# Reading a minibinder's interface with a PemK/MazF family toxin

The target, a type II toxin-antitoxin system PemK/MazF family toxin from an unclassified Paenibacillus: MSYIPSQGDIIYLDFNPTKGYEQAGHRPAVVVSNNEFHRTGMMMVVPVTNTIQRHPLHIHLNEDNKIKGKIMCEQMKSLDYKARSPYKVDVLPSSILEEVIEIIQSCF

The starting design, a 78-residue minibinder: SAEEEARAEFRKALGMFLRGDKNFGKAMLEVLKKHGDKYSEEELKRYKKFMEELPEHMMEHYEEILKLLEELLKKKKQ

Computed backbone of the complex, before any changes:
Amino acid sequence: MSYIPSQGDIIYLDFNPTKGYEQAGHRPAVVVSNNEFHRTGMMMVVPVTNTIQRHPLHIHLNEDNKIKGKIMCEQMKSLDYKARSPYKVDVLPSSILEEVIEIIQSCF
Amino acid sequence: SAEEEARAEFRKALGMFLRGDKNFGKAMLEVLKKHGDKYSEEELKRYKKFMEELPEHMMEHYEEILKLLEELLKKKKQ
Repeated sequence: MSYIPSQGDIIYLDFNPTKGYEQAGHRPAVVVSNNEFHRTGMMMVVPVTNTIQRHPLHIHLNEDNKIKGKIMCEQMKSLDYKARSPYKVDVLPSSILEEVIEIIQSCF
Repeated sequence: SAEEEARAEFRKALGMFLRGDKNFGKAMLEVLKKHGDKYSEEELKRYKKFMEELPEHMMEHYEEILKLLEELLKKKKQ
């Protein structure tokens, strides 16, 4: 059974899909699109980075989350998730998800 | 300013979409009809690109919204 995204999921996915998939090549992201959008086979995500440089549009993941890093809210991408082998590792707290959504809005 | 208000209204409609509000299509069309002339060419290009990435089945007025964005962009290039 393949994964179906839910808003707020913290996932790993292959941003550049190839044959010969390996889990070590997957990169973290947060699902920001609503669940109705996911029925189309698409999702919108914001990538997670572990760079330490400060950025006004990046939000730190909560220290209680299983992965560490910063959410790059300015880099929202719309992707076909079926081609990218996504898998869920955690759920973003709803208060942080709301902050992410607000920053995405501010980029527009 | 009028331009800041227009941007705020687009952002509000975008937030409706992200939060799953089924009235997003109607709200977006209303925003563009009311404030369309206040957006810059860069803003309109960004808004059109965002809308083009959405499946048309998710909202009412999808084609109408895209047509209006194209018309607004055409006016900015004159």

The site combines the target's last helix and terminal Phe108 with a nonpolar patch of Phe37, Met44 and Met76. The binder meets it with helix 1, helix 3 and the loop that follows. All structures and binding verdicts here come from computation, and none from experiment.

## Step 1

Q: What does L14M + F17H + E53D + P55Q do to the starting design?

A: Predicted binding is sharply reduced, and the variant has no reliable placement on the target. In the starting binder, Leu14 rests against the target's Gln105 and Phe108, Phe17 against Phe37 and Met44, and Pro55 against Phe37 and Thr40, while Glu53 grazes Ser78. Two changes bring polar groups to the target's Phe37, a plausible cost, but this step cannot separate the four.

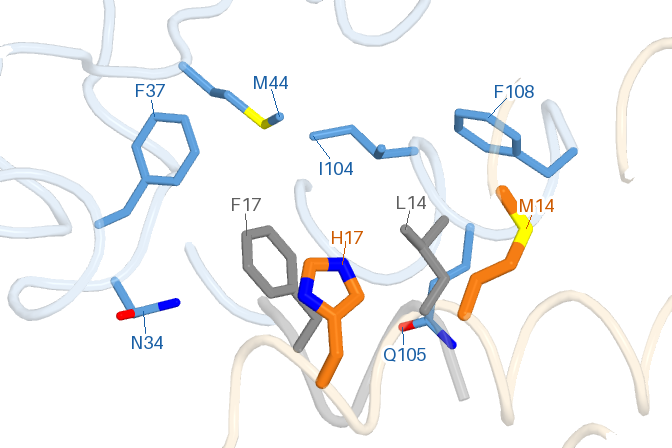
L14M and F17H, overlaid on the earlier pose near target Asn34, Phe37, Met44 and Phe108, with old side chains gray, new ones orange and target residues blue. Throughout, dashed lines are the polar contacts of just the one model drawn; the description keeps to bonds found in a majority of the models.

## Step 2

Q: How does F17E + L54M fare?

A: It ranks far lower, with no trustworthy pose. The binder's Phe17 and Leu54 both lean on the target's Phe37. Methionine stays nonpolar, but glutamate would bring a charge to a greasy surface, and shedding its water there is expensive. That makes F17E the likelier culprit.

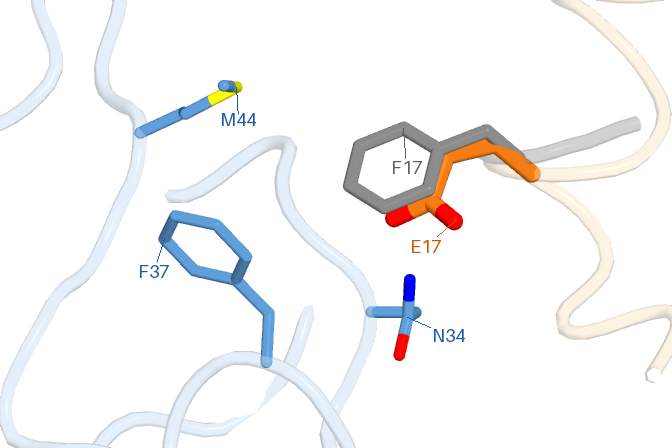
F17E, overlaid on the earlier pose beside target Asn34, Phe37 and Met44.

## Step 3

Q: What follows from G15F + R19K + R46M + L54P?

A: The set is predicted to be severely damaging and yields no dependable complex. The binder's Arg19 normally forms a salt bridge with the target's Glu98 and a hydrogen bond with Gln105; lysine keeps the charge but has less reach. Methionine cannot reproduce binder Arg46's hydrogen bonds to the backbone of target Cys107 and Phe108. Added bulk at binder position 15 and a proline in the loop could also contribute.

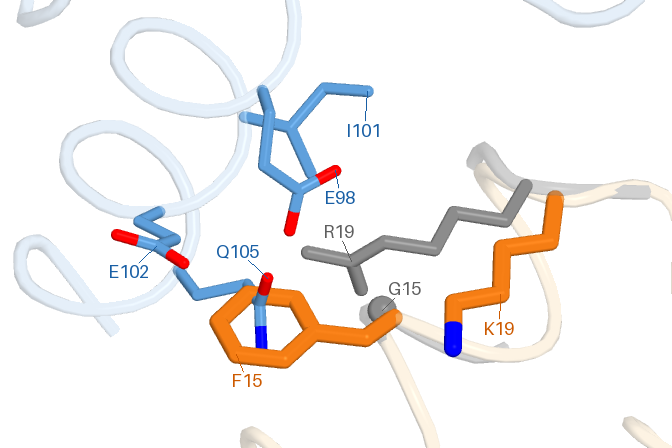
R19K and G15F, overlaid on the earlier pose near target Glu98, Ile101, Glu102 and Gln105.

## Step 4

Q: What about E53D alone?

A: It is predicted to be neutral and is not carried forward. Glu53, in the binder's helix 3, only brushes the target's Ser78, whereas Asp53 hydrogen-bonds to it through its own backbone. Shortening the acid seems to matter little, so this change is unlikely to explain step 1 by itself.

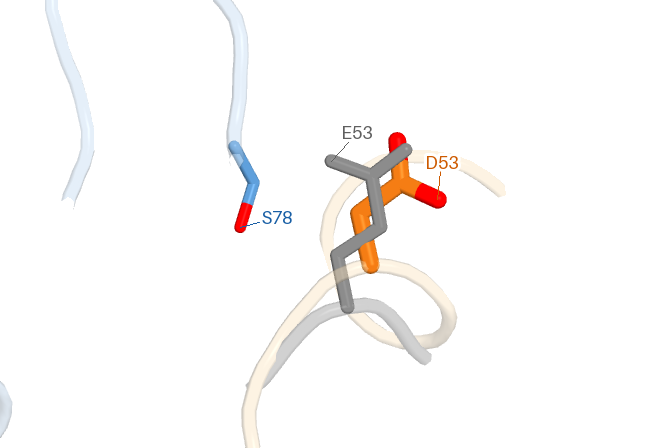
E53D beside target Ser78.

## Step 5

Q: And F17H alone?

A: It underperforms badly in silico, leaving the binding pose unresolved. The binder's Phe17 hydrogen-bonds through its backbone to the target's Asn34 and lays its ring on Phe37 and Met44. Histidine is also a flat ring, but its nitrogens need polar partners, which those two nonpolar side chains hardly supply. This change alone could account for step 1.

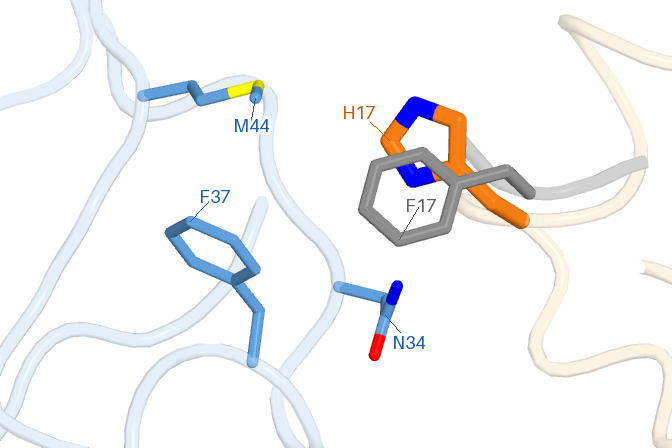
F17H, overlaid on the earlier pose beside target Asn34, Phe37 and Met44.

## Step 6

Q: How does the loop respond to L54F + P55D?

A: The pair is predicted to be strongly deleterious, and no convincing pose emerges. The binder's Leu54 and Pro55 both cover the target's Phe37, with the proline also reaching Thr40. A larger ring may crowd this spot, while aspartate adds charge and gives up proline's backbone rigidity. Either could be responsible.

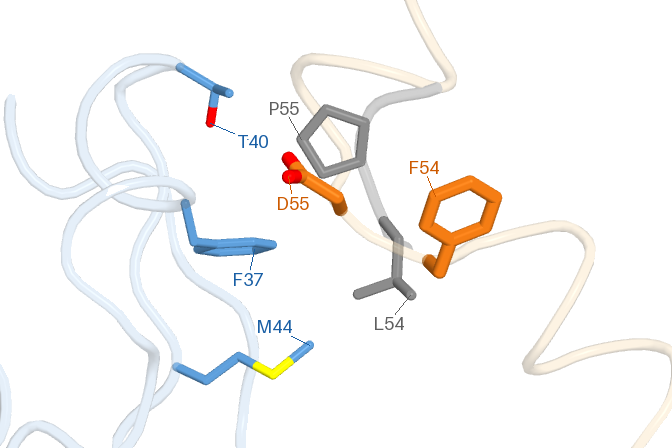
P55D and L54F, overlaid on the earlier pose near target Phe37, Thr40 and Met44.

## Step 7

Q: What happens with R11Y + F50Y?

A: Predicted binding is greatly reduced, with no credible docking arrangement. The binder's Arg11 hydrogen-bonds to the backbone of target Gln105 and Ser106, which a rigid tyrosine may be unable to do. Binder Phe50 sits against the target's Met44, Met76 and Phe108, where an added hydroxyl could be buried without a partner.

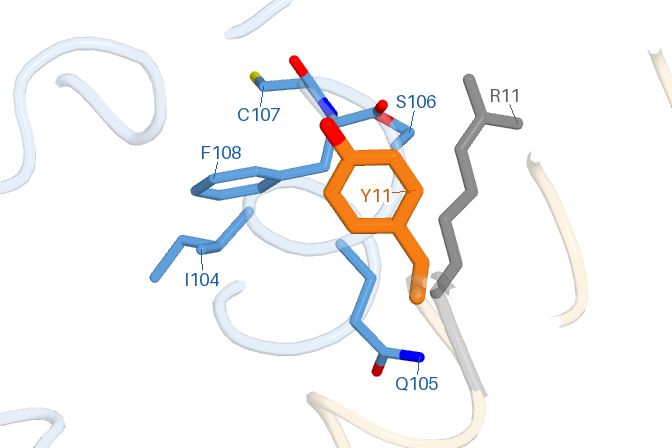
R11Y, overlaid on the earlier pose beside target residues Ile104 through Phe108.

## Step 8

Q: Where does L14M + L18M + R19F + F50M rank?

A: Far lower, and its placement is too uncertain to interpret. The binder's Leu14, Leu18 and Phe50 all make nonpolar contacts, and flexible methionines may fill those spaces less snugly. Phenylalanine at binder position 19 also cannot form the salt bridge to the target's Glu98. The individual costs are unknown.

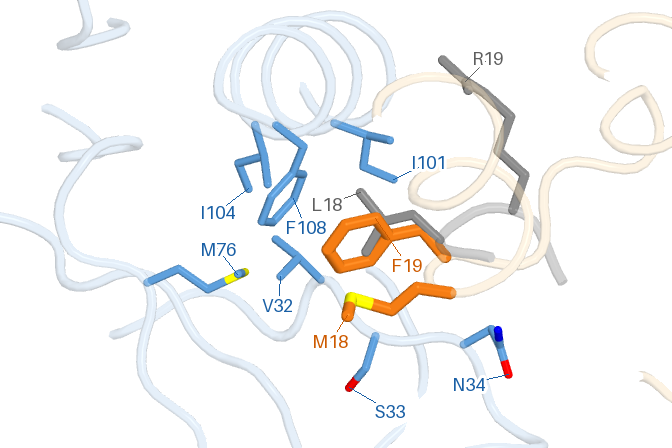
R19F and L18M, shown with target residues including Val32, Asn34, Ile101 and Ile104.

## Step 9

Q: What is the effect of L18I?

A: It is predicted to be highly damaging, and no well-defined complex remains. The binder's Leu18 touches the target's Ile101 and hydrogen-bonds through its backbone to Gln7. Isoleucine is equally large and nonpolar but branches next to the backbone. Shape therefore seems to matter here, though the contacts do not reveal how.

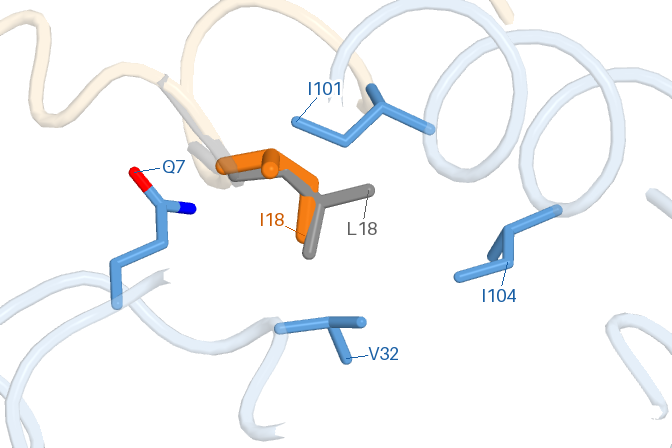
L18I, overlaid on the earlier pose near target Gln7, Val32, Ile101 and Ile104.

## Step 10

Q: What comes of Y47G + F50M?

A: The variant ranks much lower and has no reliable pose. Tyr47 and Phe50, in the binder's helix 3, both press on the target's Phe108, and Tyr47 also hydrogen-bonds to its backbone. The changes remove both rings, and glycine tends to weaken a helix, so packing and fold may suffer together.

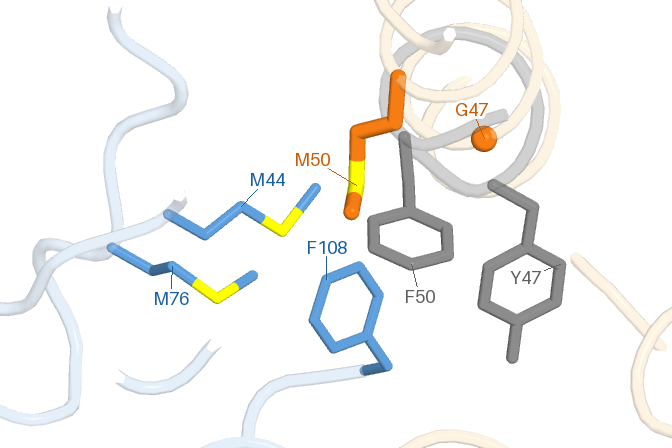
F50M and Y47G, overlaid on the earlier pose near target Met44, Met76 and Phe108.

## Step 11

Q: How does L14V compare?

A: It is predicted to be advantageous and becomes the best design so far. In the binder's helix 1, Val14 keeps leucine's contact with the target's Phe108 but lets go of Gln105. Binder Leu18 now also reaches target Ile104. Meanwhile, binder Arg11 loses its hydrogen bond to the backbone of target Gln105, and binder Phe50 loses contact with target Met44.

The smaller side chain may let the helix settle differently, although the contacts alone do not explain the gain.

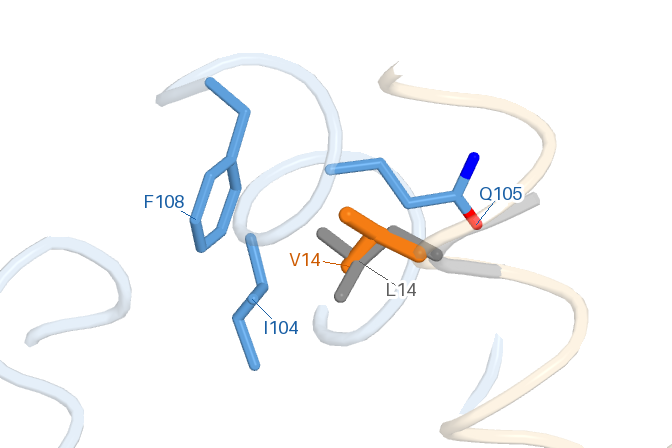
L14V beside target Ile104, Gln105 and Phe108.

## Step 12

Q: With Val14 in place, what does G15M + F50V + L54D + P55Y do?

A: Predicted binding is heavily reduced, and the pose is undetermined. Valine is probably too short to replace binder Phe50 against the target's Met76 and Phe108. Aspartate brings charge near the target's Phe37 and Met44, which binder Leu54 now only skims. Binder positions 15 and 55 also become much bulkier, so there are several possible causes.

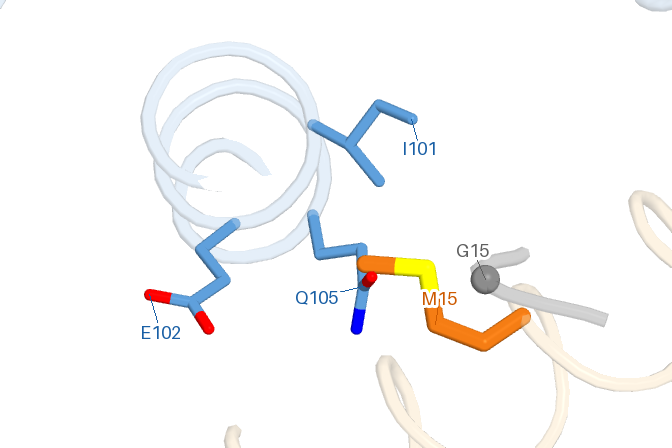
G15M, overlaid on the earlier pose near target Ile101, Glu102 and Gln105.

## Step 13

Q: What results from R11Q + F17L?

A: The pair outperforms the best design so far in silico, and both changes are carried forward. The binder's Gln11 preserves arginine's contacts with the target's Gln105, Ser106 and Phe108, so a charge appears unnecessary there. Binder Leu17 keeps the backbone hydrogen bond to target Asn34 but no longer packs against Phe37 or Met44.

Elsewhere, binder Arg7 gains a hydrogen bond to the backbone of target Ser106 and a contact with Phe108. Binder Glu53 gains a backbone hydrogen bond to target Ser78, while binder Met58 leaves target Glu36 and Thr40. Neither change can be credited alone, but position 17 evidently can accept a nonpolar residue without a ring.

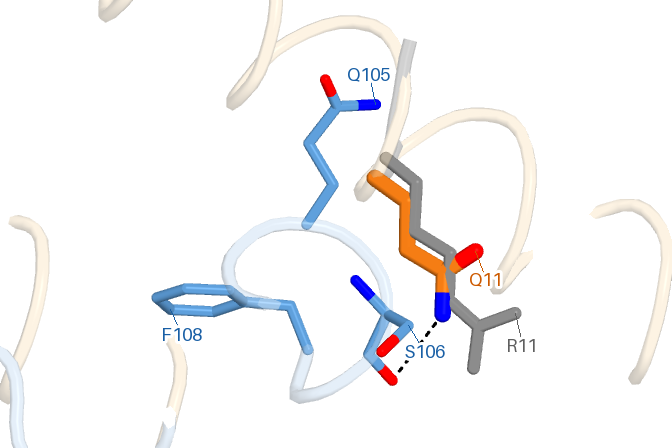
R11Q beside target Gln105, Ser106 and Phe108.

## Step 14

Q: What about L17R + R19M?

A: This is predicted to be very deleterious, with no dependable pose. Arginine at binder position 17 would bring charge toward the target's Phe37 and Met44, echoing the difficulty with histidine and glutamate. Methionine at binder position 19 gives up the polar links to target Glu98 and Gln105. Each side chain seems mismatched to its surroundings.

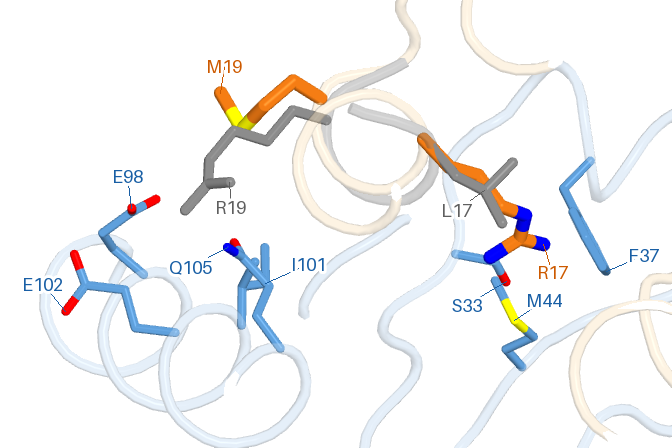
R19M and L17R, overlaid on the earlier pose near target Phe37, Met44, Glu98 and Gln105.

## Step 15

Q: How does V14A + R19H + R46P + L54F perform?

A: It underperforms by a wide margin in silico and cannot be placed with confidence. Alanine may fall short of the target's Phe108, which binder Val14 reaches, and short, mostly neutral histidine is a poor partner for target Glu98. Proline removes binder Arg46's hydrogen bonds to the end of the target chain and may kink helix 3. Binder Phe54 again appears only alongside other changes, so its share is unclear.

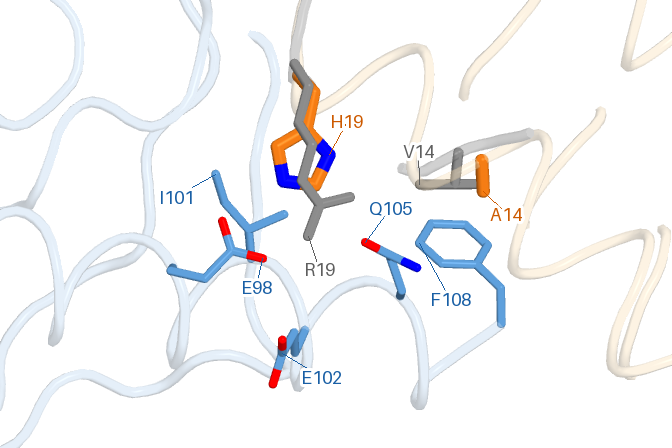
R19H and V14A, overlaid on the earlier pose near target Glu98, Gln105 and Phe108.

## Step 16

Q: What does L17F + E53M + L54I + M58S bring?

A: Predicted binding is improved, and all four changes are kept. The binder's restored Phe17 regains the target's Phe37 and Met44. Binder Met53 keeps the backbone hydrogen bond to target Ser78 and adds packing against Met44, Met76 and Ser78, a surface that plausibly suits methionine better than an acid.

Binder Ile54 holds leucine's contact with target Phe37, whereas binder Ser58 gives up methionine's and just grazes Thr40. Binder Arg46 also packs against target Phe108 again. Fuller coverage of the nonpolar patch is a reasonable explanation, though no single change is isolated.

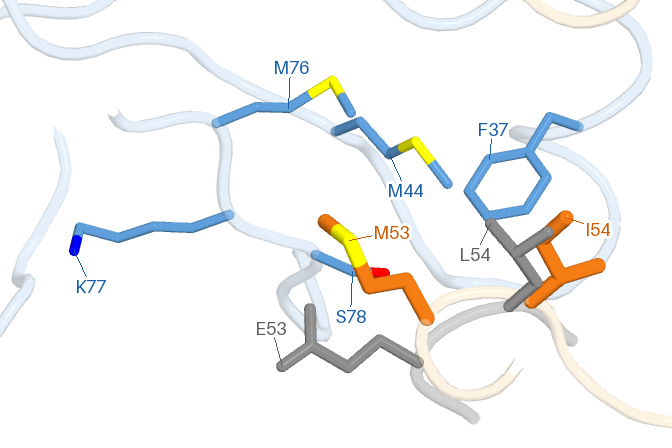
E53M and L54I near target Phe37, Met44, Met76, Lys77 and Ser78.

## What the predictions favor

The best design overall comes from step 16 and carries R11Q + L14V + E53M + L54I + M58S. It ranks far higher than the start, with a confidently predicted interface.

Its sequence: SAEEEARAEFQKAVGMFLRGDKNFGKAMLEVLKKHGDKYSEEELKRYKKFMEMIPEHSMEHYEEILKLLEELLKKKKQ

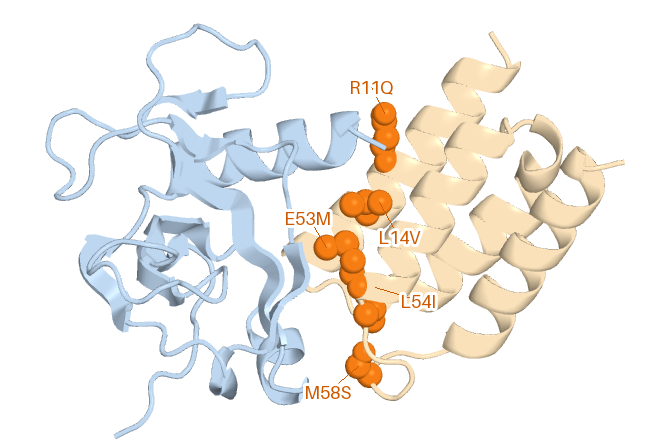
The whole final complex, with the target pale blue, the binder pale orange and side chains that differ from the start as orange spheres.

The predictions favor surrounding the target's Phe108, using the binder's Phe10, a compact Val14, and rings at positions 47 and 50. Binder Arg7, Gln11, Arg46 and Tyr47 add hydrogen bonds to the backbone of the target's last few residues. Along the target's last helix, the models favor binder Leu18 against Ile101 and Ile104, and Arg19 opposite Glu98. Every variant replacing Arg19, Arg46, Tyr47 or Phe50 ranks far lower, though always with other changes present.

Over the target's Phe37, Met44 and Met76, they favor nonpolar binder residues: phenylalanine or leucine at 17, methionine at 53, isoleucine or leucine at 54, and proline at 55. The clearest things to avoid are histidine at 17 and isoleucine at 18, each predicted to be damaging alone. Combined changes also argue, less firmly, against charge at 17, 54 or 55 and against bulk in place of the binder's Gly15.